Target, a PLAT domain-containing protein from Humisphaera borealis: MSSPIVPTPQDARLLLQDTVTKTATFNSTALDLGAGYAPGGPGRRMTALVAVVSRDTDDGNEAYTFTLQESSDNATFAACGVGTVAVSTGVTVVRGVSTKRYIRLVLTTSGTTPSITYKAWLNPLP

Starting design, a 76-residue minibinder: QHLPYSNEDVKEFAYNTILLLYEEKEAEKIFKKFSKYLDKNYKVSIYDEDEFYRLTFKILREVFKKLGLKGNFNFQ

Structure prediction before any mutation:
Amino acid sequence: MSSPIVPTPQDARLLLQDTVTKTATFNSTALDLGAGYAPGGPGRRMTALVAVVSRDTDDGNEAYTFTLQESSDNATFAACGVGTVAVSTGVTVVRGVSTKRYIRLVLTTSGTTPSITYKAWLNPLP
Amino acid sequence: QHLPYSNEDVKEFAYNTILLLYEEKEAEKIFKKFSKYLDKNYKVSIYDEDEFYRLTFKILREVFKKLGLKGNFNFQ
């Protein structure tokens, strides 16, 4: 059985958050994957790529953490991976493992007058 | 899957990362240069997922530097 020589189709990526500026903790609109994945099993790896366009570090105490959350009903969400601190502008990898239908990206801010501009999508697993 | 990550896996992840930063036409141009650079300079065989992400971002930084493009790629 042969695999494609080229990378996966561009349309395989799933938008978690289009470019937005936030100054406080923020939950994205959930991405509906259409169905759960093997309920009762170990789950599938979920990788999100977050492009941090800019972030405010004026006071030196600001922190920006991205966490993937999962839900079966789009109402009650739980983290499905360890939060990832965005340490600079650029692209950051956020990971999780999920069996659930809905996935969202949660930004947690702390420190004085936080402000961050970012976009993110769910990357198909290799 | 027990097979190690390969050059093709690096290409797939890198392409999606480049598409996050650039529109499709420009992303394809950058990706072609990335692919040639990768195949010329690396023969990837990595079992560890963290090492895979770290190496892919390292190579992305190398290629972006060669192309005069700005980009930070962060993996702890």

The target site is a β-sheet face bearing Leu49, Ala51, Val91, Val93 and Trp121, bordered by Arg45, Arg95 and the tail from Asn123 to Pro126. The binder covers it with helices 1 and 3 and pairs a short strand with target Val91. Every structure and effect here is computed, and none comes from a binding measurement. Mutations are in the binder, and each mutant is built on and compared with the template, the best design so far.

Leu20, in helix 1, contacts target Leu49, Ala51, Lys119 and Trp121. What does Leu20 to Met do?

Prediction: Binding is much stronger, and this mutant becomes the template. Met20 keeps those contacts and adds target Val50, Val91 and Ala120. Its longer, unbranched chain probably fits this hydrophobic patch more fully.

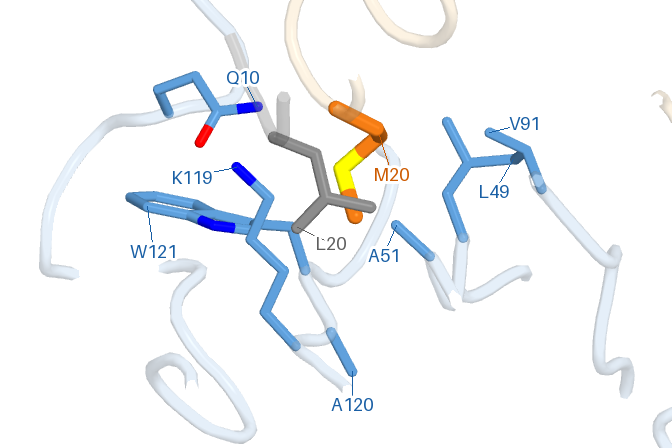
Leu20 to Met (old side chain gray, new orange) with target residues in blue, including Leu49, Ala51, Val91 and Trp121. The close-ups each come from a single predicted structure, whose polar contacts are dashed; the text goes by what most predictions agree on, which may be fewer bonds.

Gly71, in a loop, has no steady target contact. What follows from Gly71 to Trp?

Prediction: The mutation greatly impairs binding, and no reliable pose emerges. The loop may need glycine's backbone freedom or lack room for an indole.

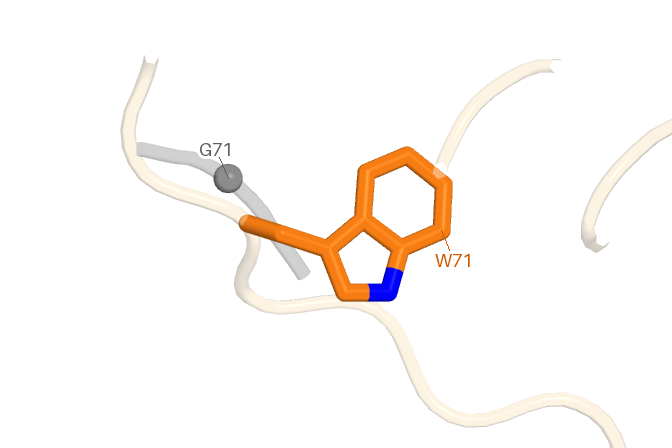
Gly71 to Trp, laid onto the template's pose, with no target residue near enough to draw.

Leu21, in helix 1, rests against target Val91. How does Leu21 to Val fare?

Prediction: Binding weakens. Val21 only grazes target Val91, probably because it is too short.

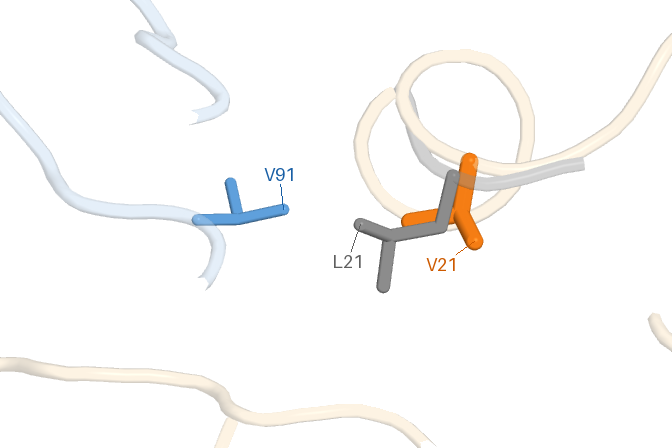
Leu21 to Val beside target Val91.

Ala27, in helix 2, has no steady target contact, while strand residue Asn74 touches target Val87 and hydrogen-bonds to Ser88 and Val91. What about Ala27 to Leu with Asn74 to His?

Prediction: The pair impairs binding. His74 adds hydrogen bonds to target Thr89 and Thr92, and Leu27 stays off the interface, so the contacts leave the loss unexplained.

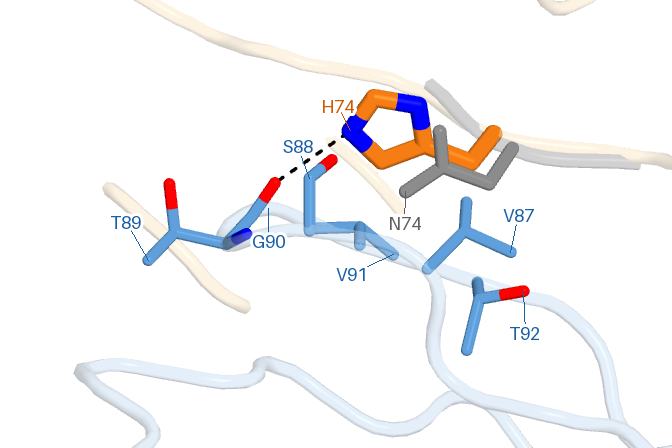
Asn74 to His along target residues Val87 to Thr92.

Tyr53, in helix 3, hydrogen-bonds to target Thr47 and contacts Val93, Arg95 and Leu125. Strand residue Asn72 hydrogen-bonds to the backbone of target Thr89 and Val91. What if Tyr53 to Leu and Asn72 to Lys accompany Asn74 to His?

Prediction: Binding is stronger, and all three enter the template. Leu53 touches only target Arg95, and Lys72 keeps the Val91 backbone bond. His74 again adds its hydrogen bonds and now also packs against target Gly90 and Thr92. A snugger strand may help, but His74 also appeared in the preceding, less favorable mutant, and no single mutation can be credited.

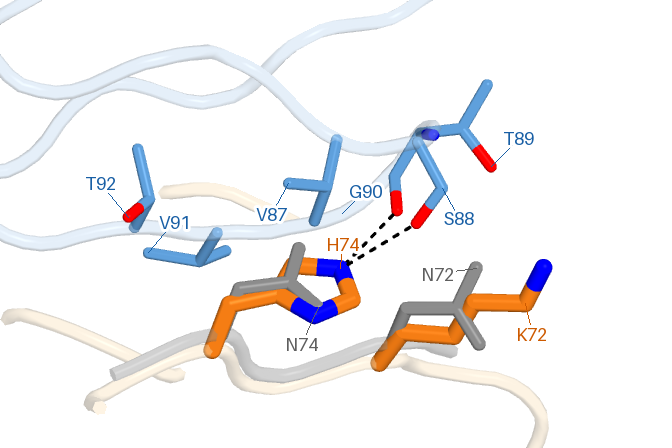
Asn74 to His and Asn72 to Lys along target residues Val87 to Thr92.

In helix 1, Thr17 touches target Val91 and Met20 fills the patch around target Ala51. What comes of Thr17 to Ile with Met20 to Leu?

Prediction: Binding is far weaker. Ile17 gains target Leu49, but Leu20 loses Val50. Giving up methionine is the likely cost, given its earlier benefit, though Ile17 may contribute.

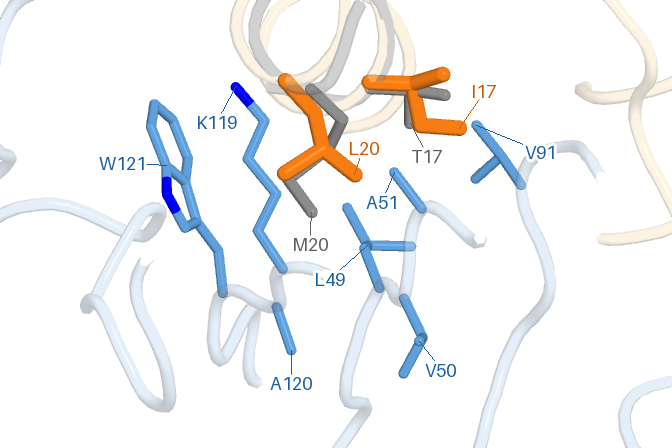
Met20 to Leu and Thr17 to Ile near target Leu49, Val50, Val91 and Trp121.

Gln1, at the binder's N-terminus, brushes target Pro126. Does Gln1 to Ser matter?

Prediction: Binding is essentially unchanged, and the template stays. Ser1 has no steady contact, suggesting that the original one was worth little.

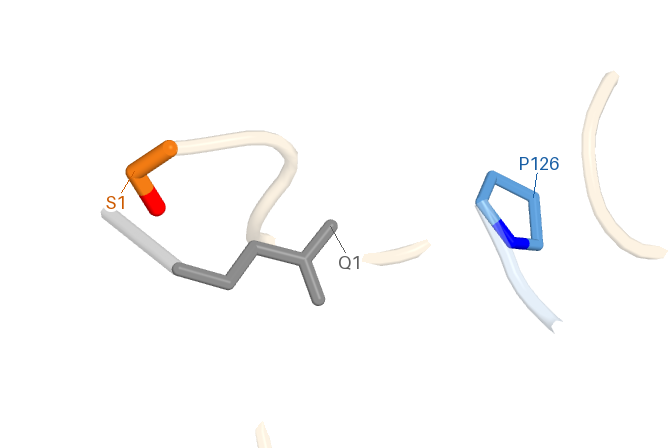
Gln1 to Ser near target Pro126.

Leu53 lies against target Arg95. What happens when Leu53 to Glu is combined with Gln1 to Phe?

Prediction: Binding weakens sharply. Phe1 finds no steady partner, while Glu53 forms salt bridges with target Arg45 and Arg95 and a hydrogen bond to Thr47. The pose shifts, however, and binder Met20 loses its backbone bond to target Lys119. Burying a charge may cost more than the salt bridges return.

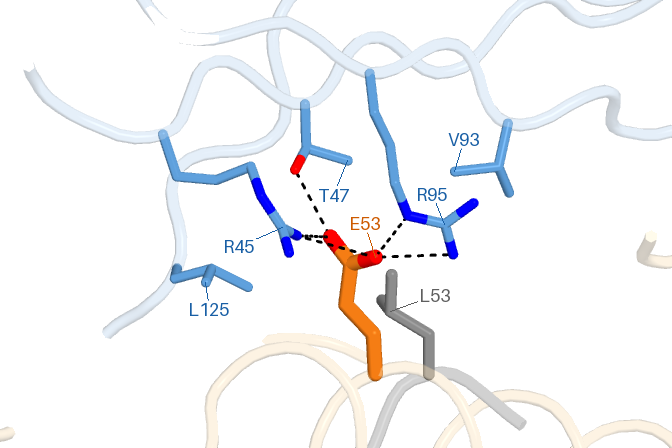
Leu53 to Glu among target Arg45, Thr47 and Arg95.

Tyr15 in helix 1 touches target Pro7, Asp50 in helix 3 pairs with target Arg95, and strand residue Phe73 contacts target Val91. What do Tyr15 to Phe, Asp50 to Pro and Phe73 to Val do together?

Prediction: They greatly impair binding. All three contacts fade or vanish, and the pose moves. Proline cannot form the salt bridge and may strain the helix, while valine offers less packing surface, but their shares cannot be separated.

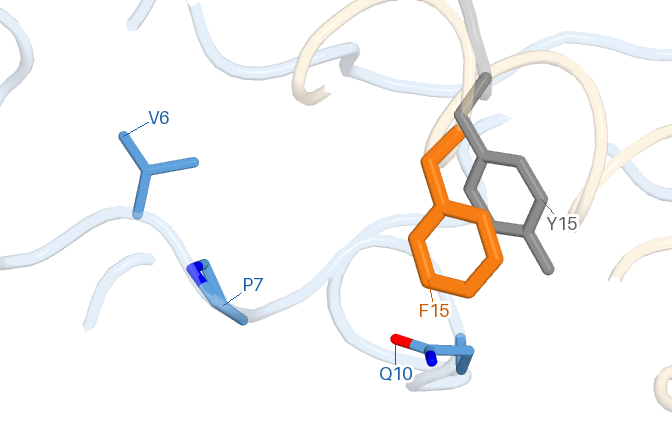
Tyr15 to Phe near target Val6, Pro7 and Gln10.

Gln1 still just skims target Pro126. What is the effect of Gln1 to Arg?

Prediction: Binding stays about the same, so the template is kept. Arg1 hydrogen-bonds to the backbone of target Pro126, but a bond between chain ends is probably too exposed to add much.

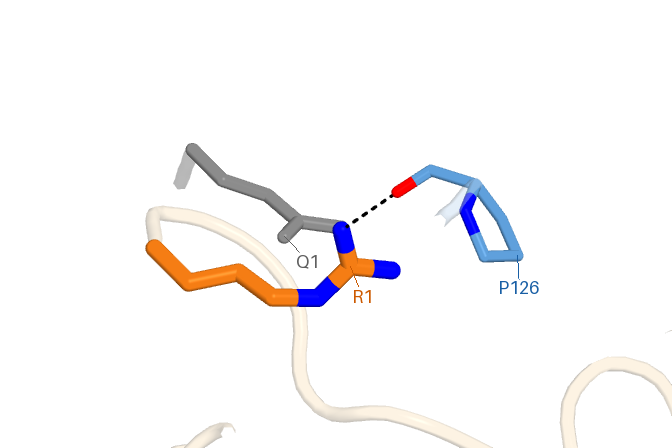
Gln1 to Arg beside target Pro126.

Tyr15 touches target Pro7, and Glu49, in helix 3, forms salt bridges with target Arg45 and Arg95. How do Tyr15 to Asn and Glu49 to Asp fare?

Prediction: There is little change in binding, and neither is adopted. Asn15 loses target Pro7, the shorter Asp49 bridges only to Arg45, and the pose shifts. Neither lost contact appears essential.

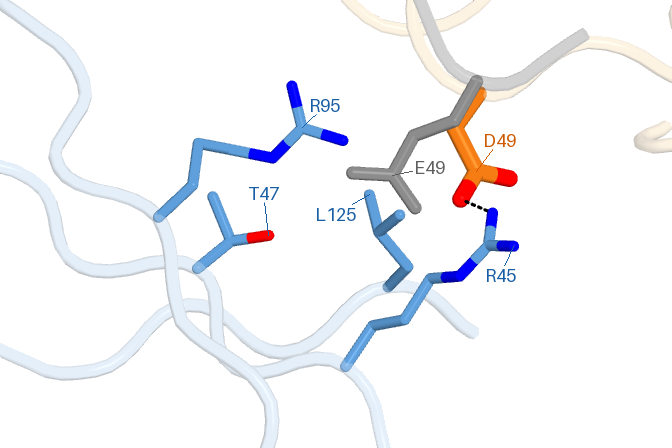
Glu49 to Asp near target Arg45, Arg95 and Leu125.

Tyr5, in a loop, packs against target Pro126, and Lys72 pairs with target Val91 through its backbone. What results from Tyr5 to Glu with Lys72 to Arg?

Prediction: Binding is much weaker. Glu5 trades the proline contact for a salt bridge with target Arg45. Arg72 keeps the pairing, but binder His74 loses its bond to target Thr92. Losing the ring against proline is a plausible cause, though it is not tested alone.

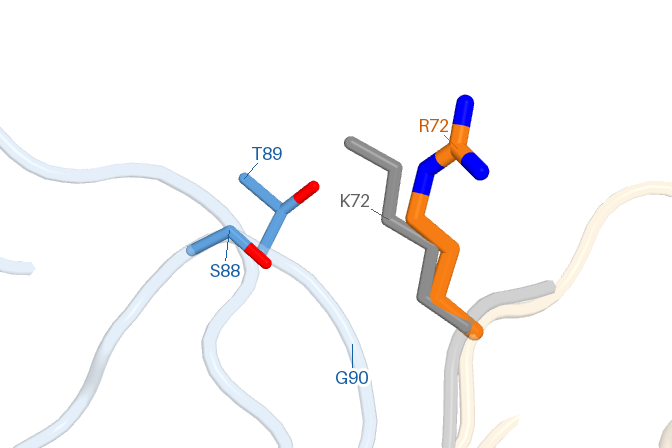
Lys72 to Arg beside target Ser88, Thr89 and Gly90.

Leu19, in helix 1, contacts target Pro9. What does Leu19 to Ala do?

Prediction: The mutation weakens binding. Ala19 touches target Trp121 instead, and a methyl group probably buries too little surface to replace leucine.

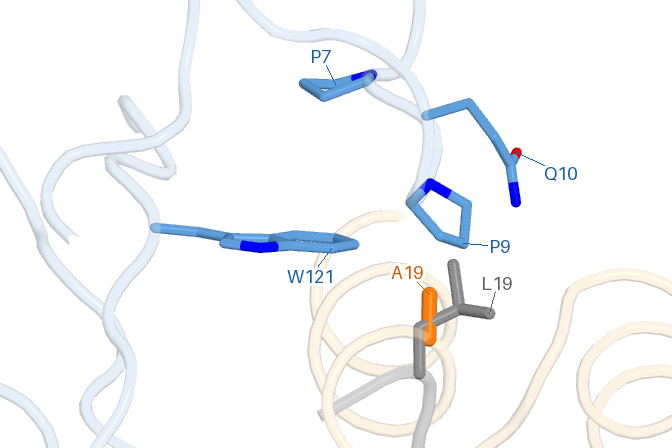
Leu19 to Ala near target Pro9 and Trp121.

Glu49 bridges target Arg45 and Arg95, while Phe75, just past the strand, lies on target Val93 and Arg95. What about Glu49 to Val with Phe75 to Tyr?

Prediction: Together they improve binding and give the new template. Val49 packs against both arginines without salt bridges, and Tyr75 keeps the ring's contacts. Binder Tyr5 gains a hydrogen bond to target Arg45, and binder Phe52 and Phe57 reach target Leu125 and Val91, respectively. Closer packing may explain the gain, which could stem from either mutation.

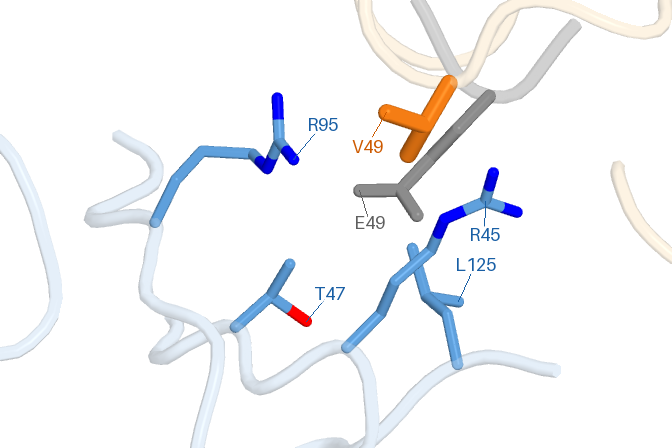
Glu49 to Val near target Arg45, Arg95 and Leu125.

Phe52, in helix 3, now contacts target Leu125. What follows from Phe52 to Gln?

Prediction: Binding is greatly impaired. Gln52 has no steady target contact, the pose shifts, and binder Tyr5 loses its hydrogen bonds to target Arg45 and Pro126. The hydrophobic ring probably supports this whole corner of the interface.

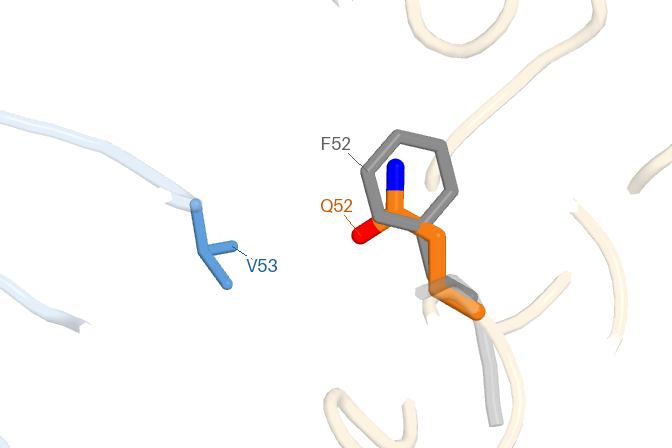
Phe52 to Gln, with the template laid onto the mutant's pose and target Val53 drawn.

In helix 1, Phe13 contacts target Leu49, Val93, Asn123 and Leu125, while Asn16 touches target Pro9 and hydrogen-bonds to Asn123. How do Phe13 to Met and Asn16 to Ser fare?

Prediction: Binding is far weaker. Met13 retains only target Leu49, and Ser16 loses the hydrogen bond. Methionine probably cannot match the ring's broad coverage, and serine seems too short; either could drive the loss.

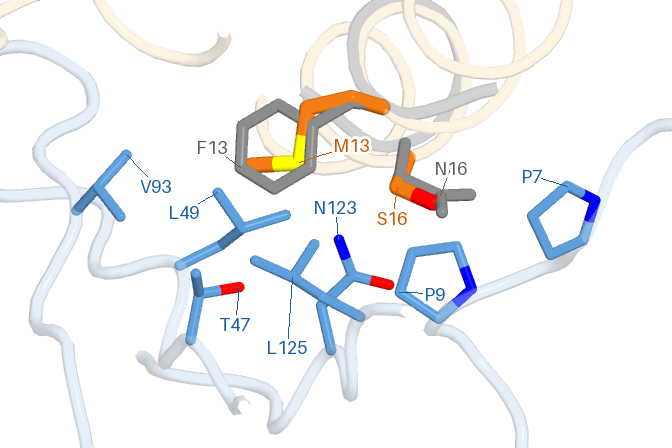
Phe13 to Met and Asn16 to Ser near target Pro9, Leu49, Val93, Asn123 and Leu125.

Tyr75 rests on target Val93 and Arg95. What is the effect of Tyr75 to Met?

Prediction: It weakens binding markedly. Met75 keeps target Val93 but loses Arg95. Both phenylalanine and tyrosine reach that arginine, suggesting that it favors a flat aromatic partner.

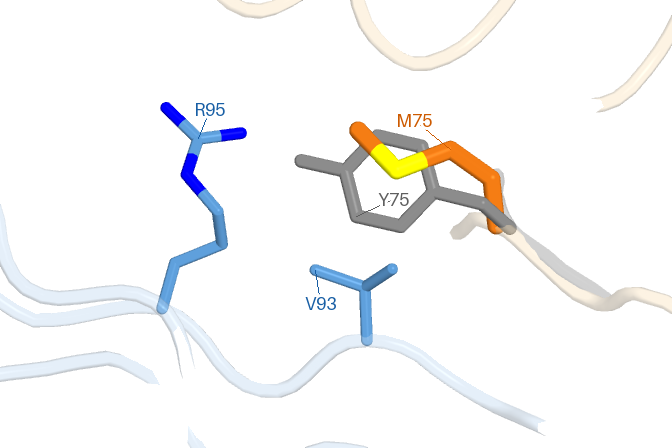
Tyr75 to Met beside target Val93 and Arg95.

Glu24, in helix 2, has no steady target contact, Val49 touches target Arg45 and Arg95, and Phe73 touches target Val91. What do Glu24 to Val, Val49 to Tyr and Phe73 to Leu do?

Prediction: The combination severely impairs binding and leaves no dependable pose. Tyr49 might crowd the arginines or Leu73 loosen the strand, but there are no reliable contacts to decide.

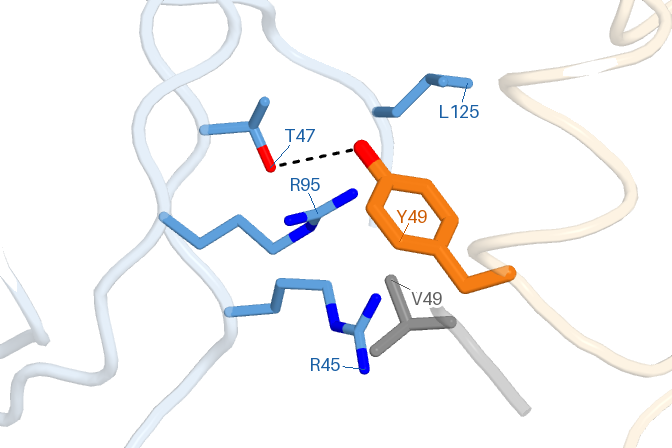
Val49 to Tyr near target Arg45, Thr47, Arg95 and Leu125.

The best design carries Leu20 to Met, Glu49 to Val, Tyr53 to Leu, Asn72 to Lys, Asn74 to His and Phe75 to Tyr. Its interface is modelled with confidence, and its predicted binding is much stronger than the starting design's.

Final design: QHLPYSNEDVKEFAYNTILMLYEEKEAEKIFKKFSKYLDKNYKVSIYDVDEFLRLTFKILREVFKKLGLKGKFHYQ

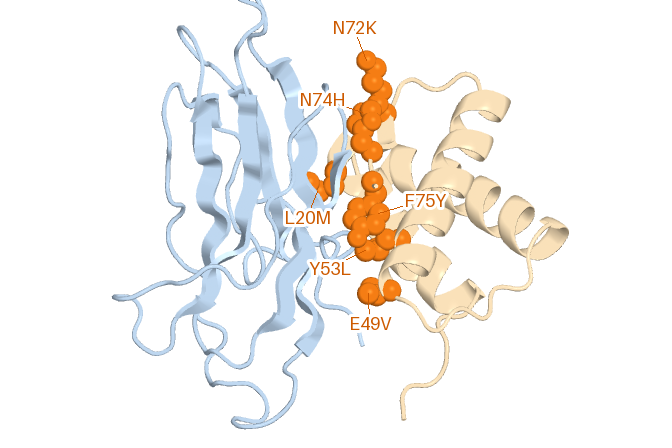
The final complex, with the target pale blue, the binder pale orange and side chains that differ from the start as orange spheres.

The predictions favor broad hydrophobic coverage of this target's sheet. The clearest preferences at binder positions are methionine at 20 over target Leu49, Ala51 and Trp121, leucines at 19 and 21 against target Pro9 and Val91, phenylalanine at 52 on target Leu125, and an aromatic ring at 75 on target Val93 and Arg95. Binder residues 72 to 74 pair with target Val91, and the preceding Gly71 is best kept.

Combined mutations give less certain support for the binder's Tyr5, Phe13, Asn16, Asp50, Phe73 and His74, and for aliphatic side chains at 49 and 53. Position 1 tolerates different polar residues. The predictions disfavor shrinking hydrophobic contacts, adding bulk at 71, and trading packing at 5 or 53 for salt bridges to the target's arginines.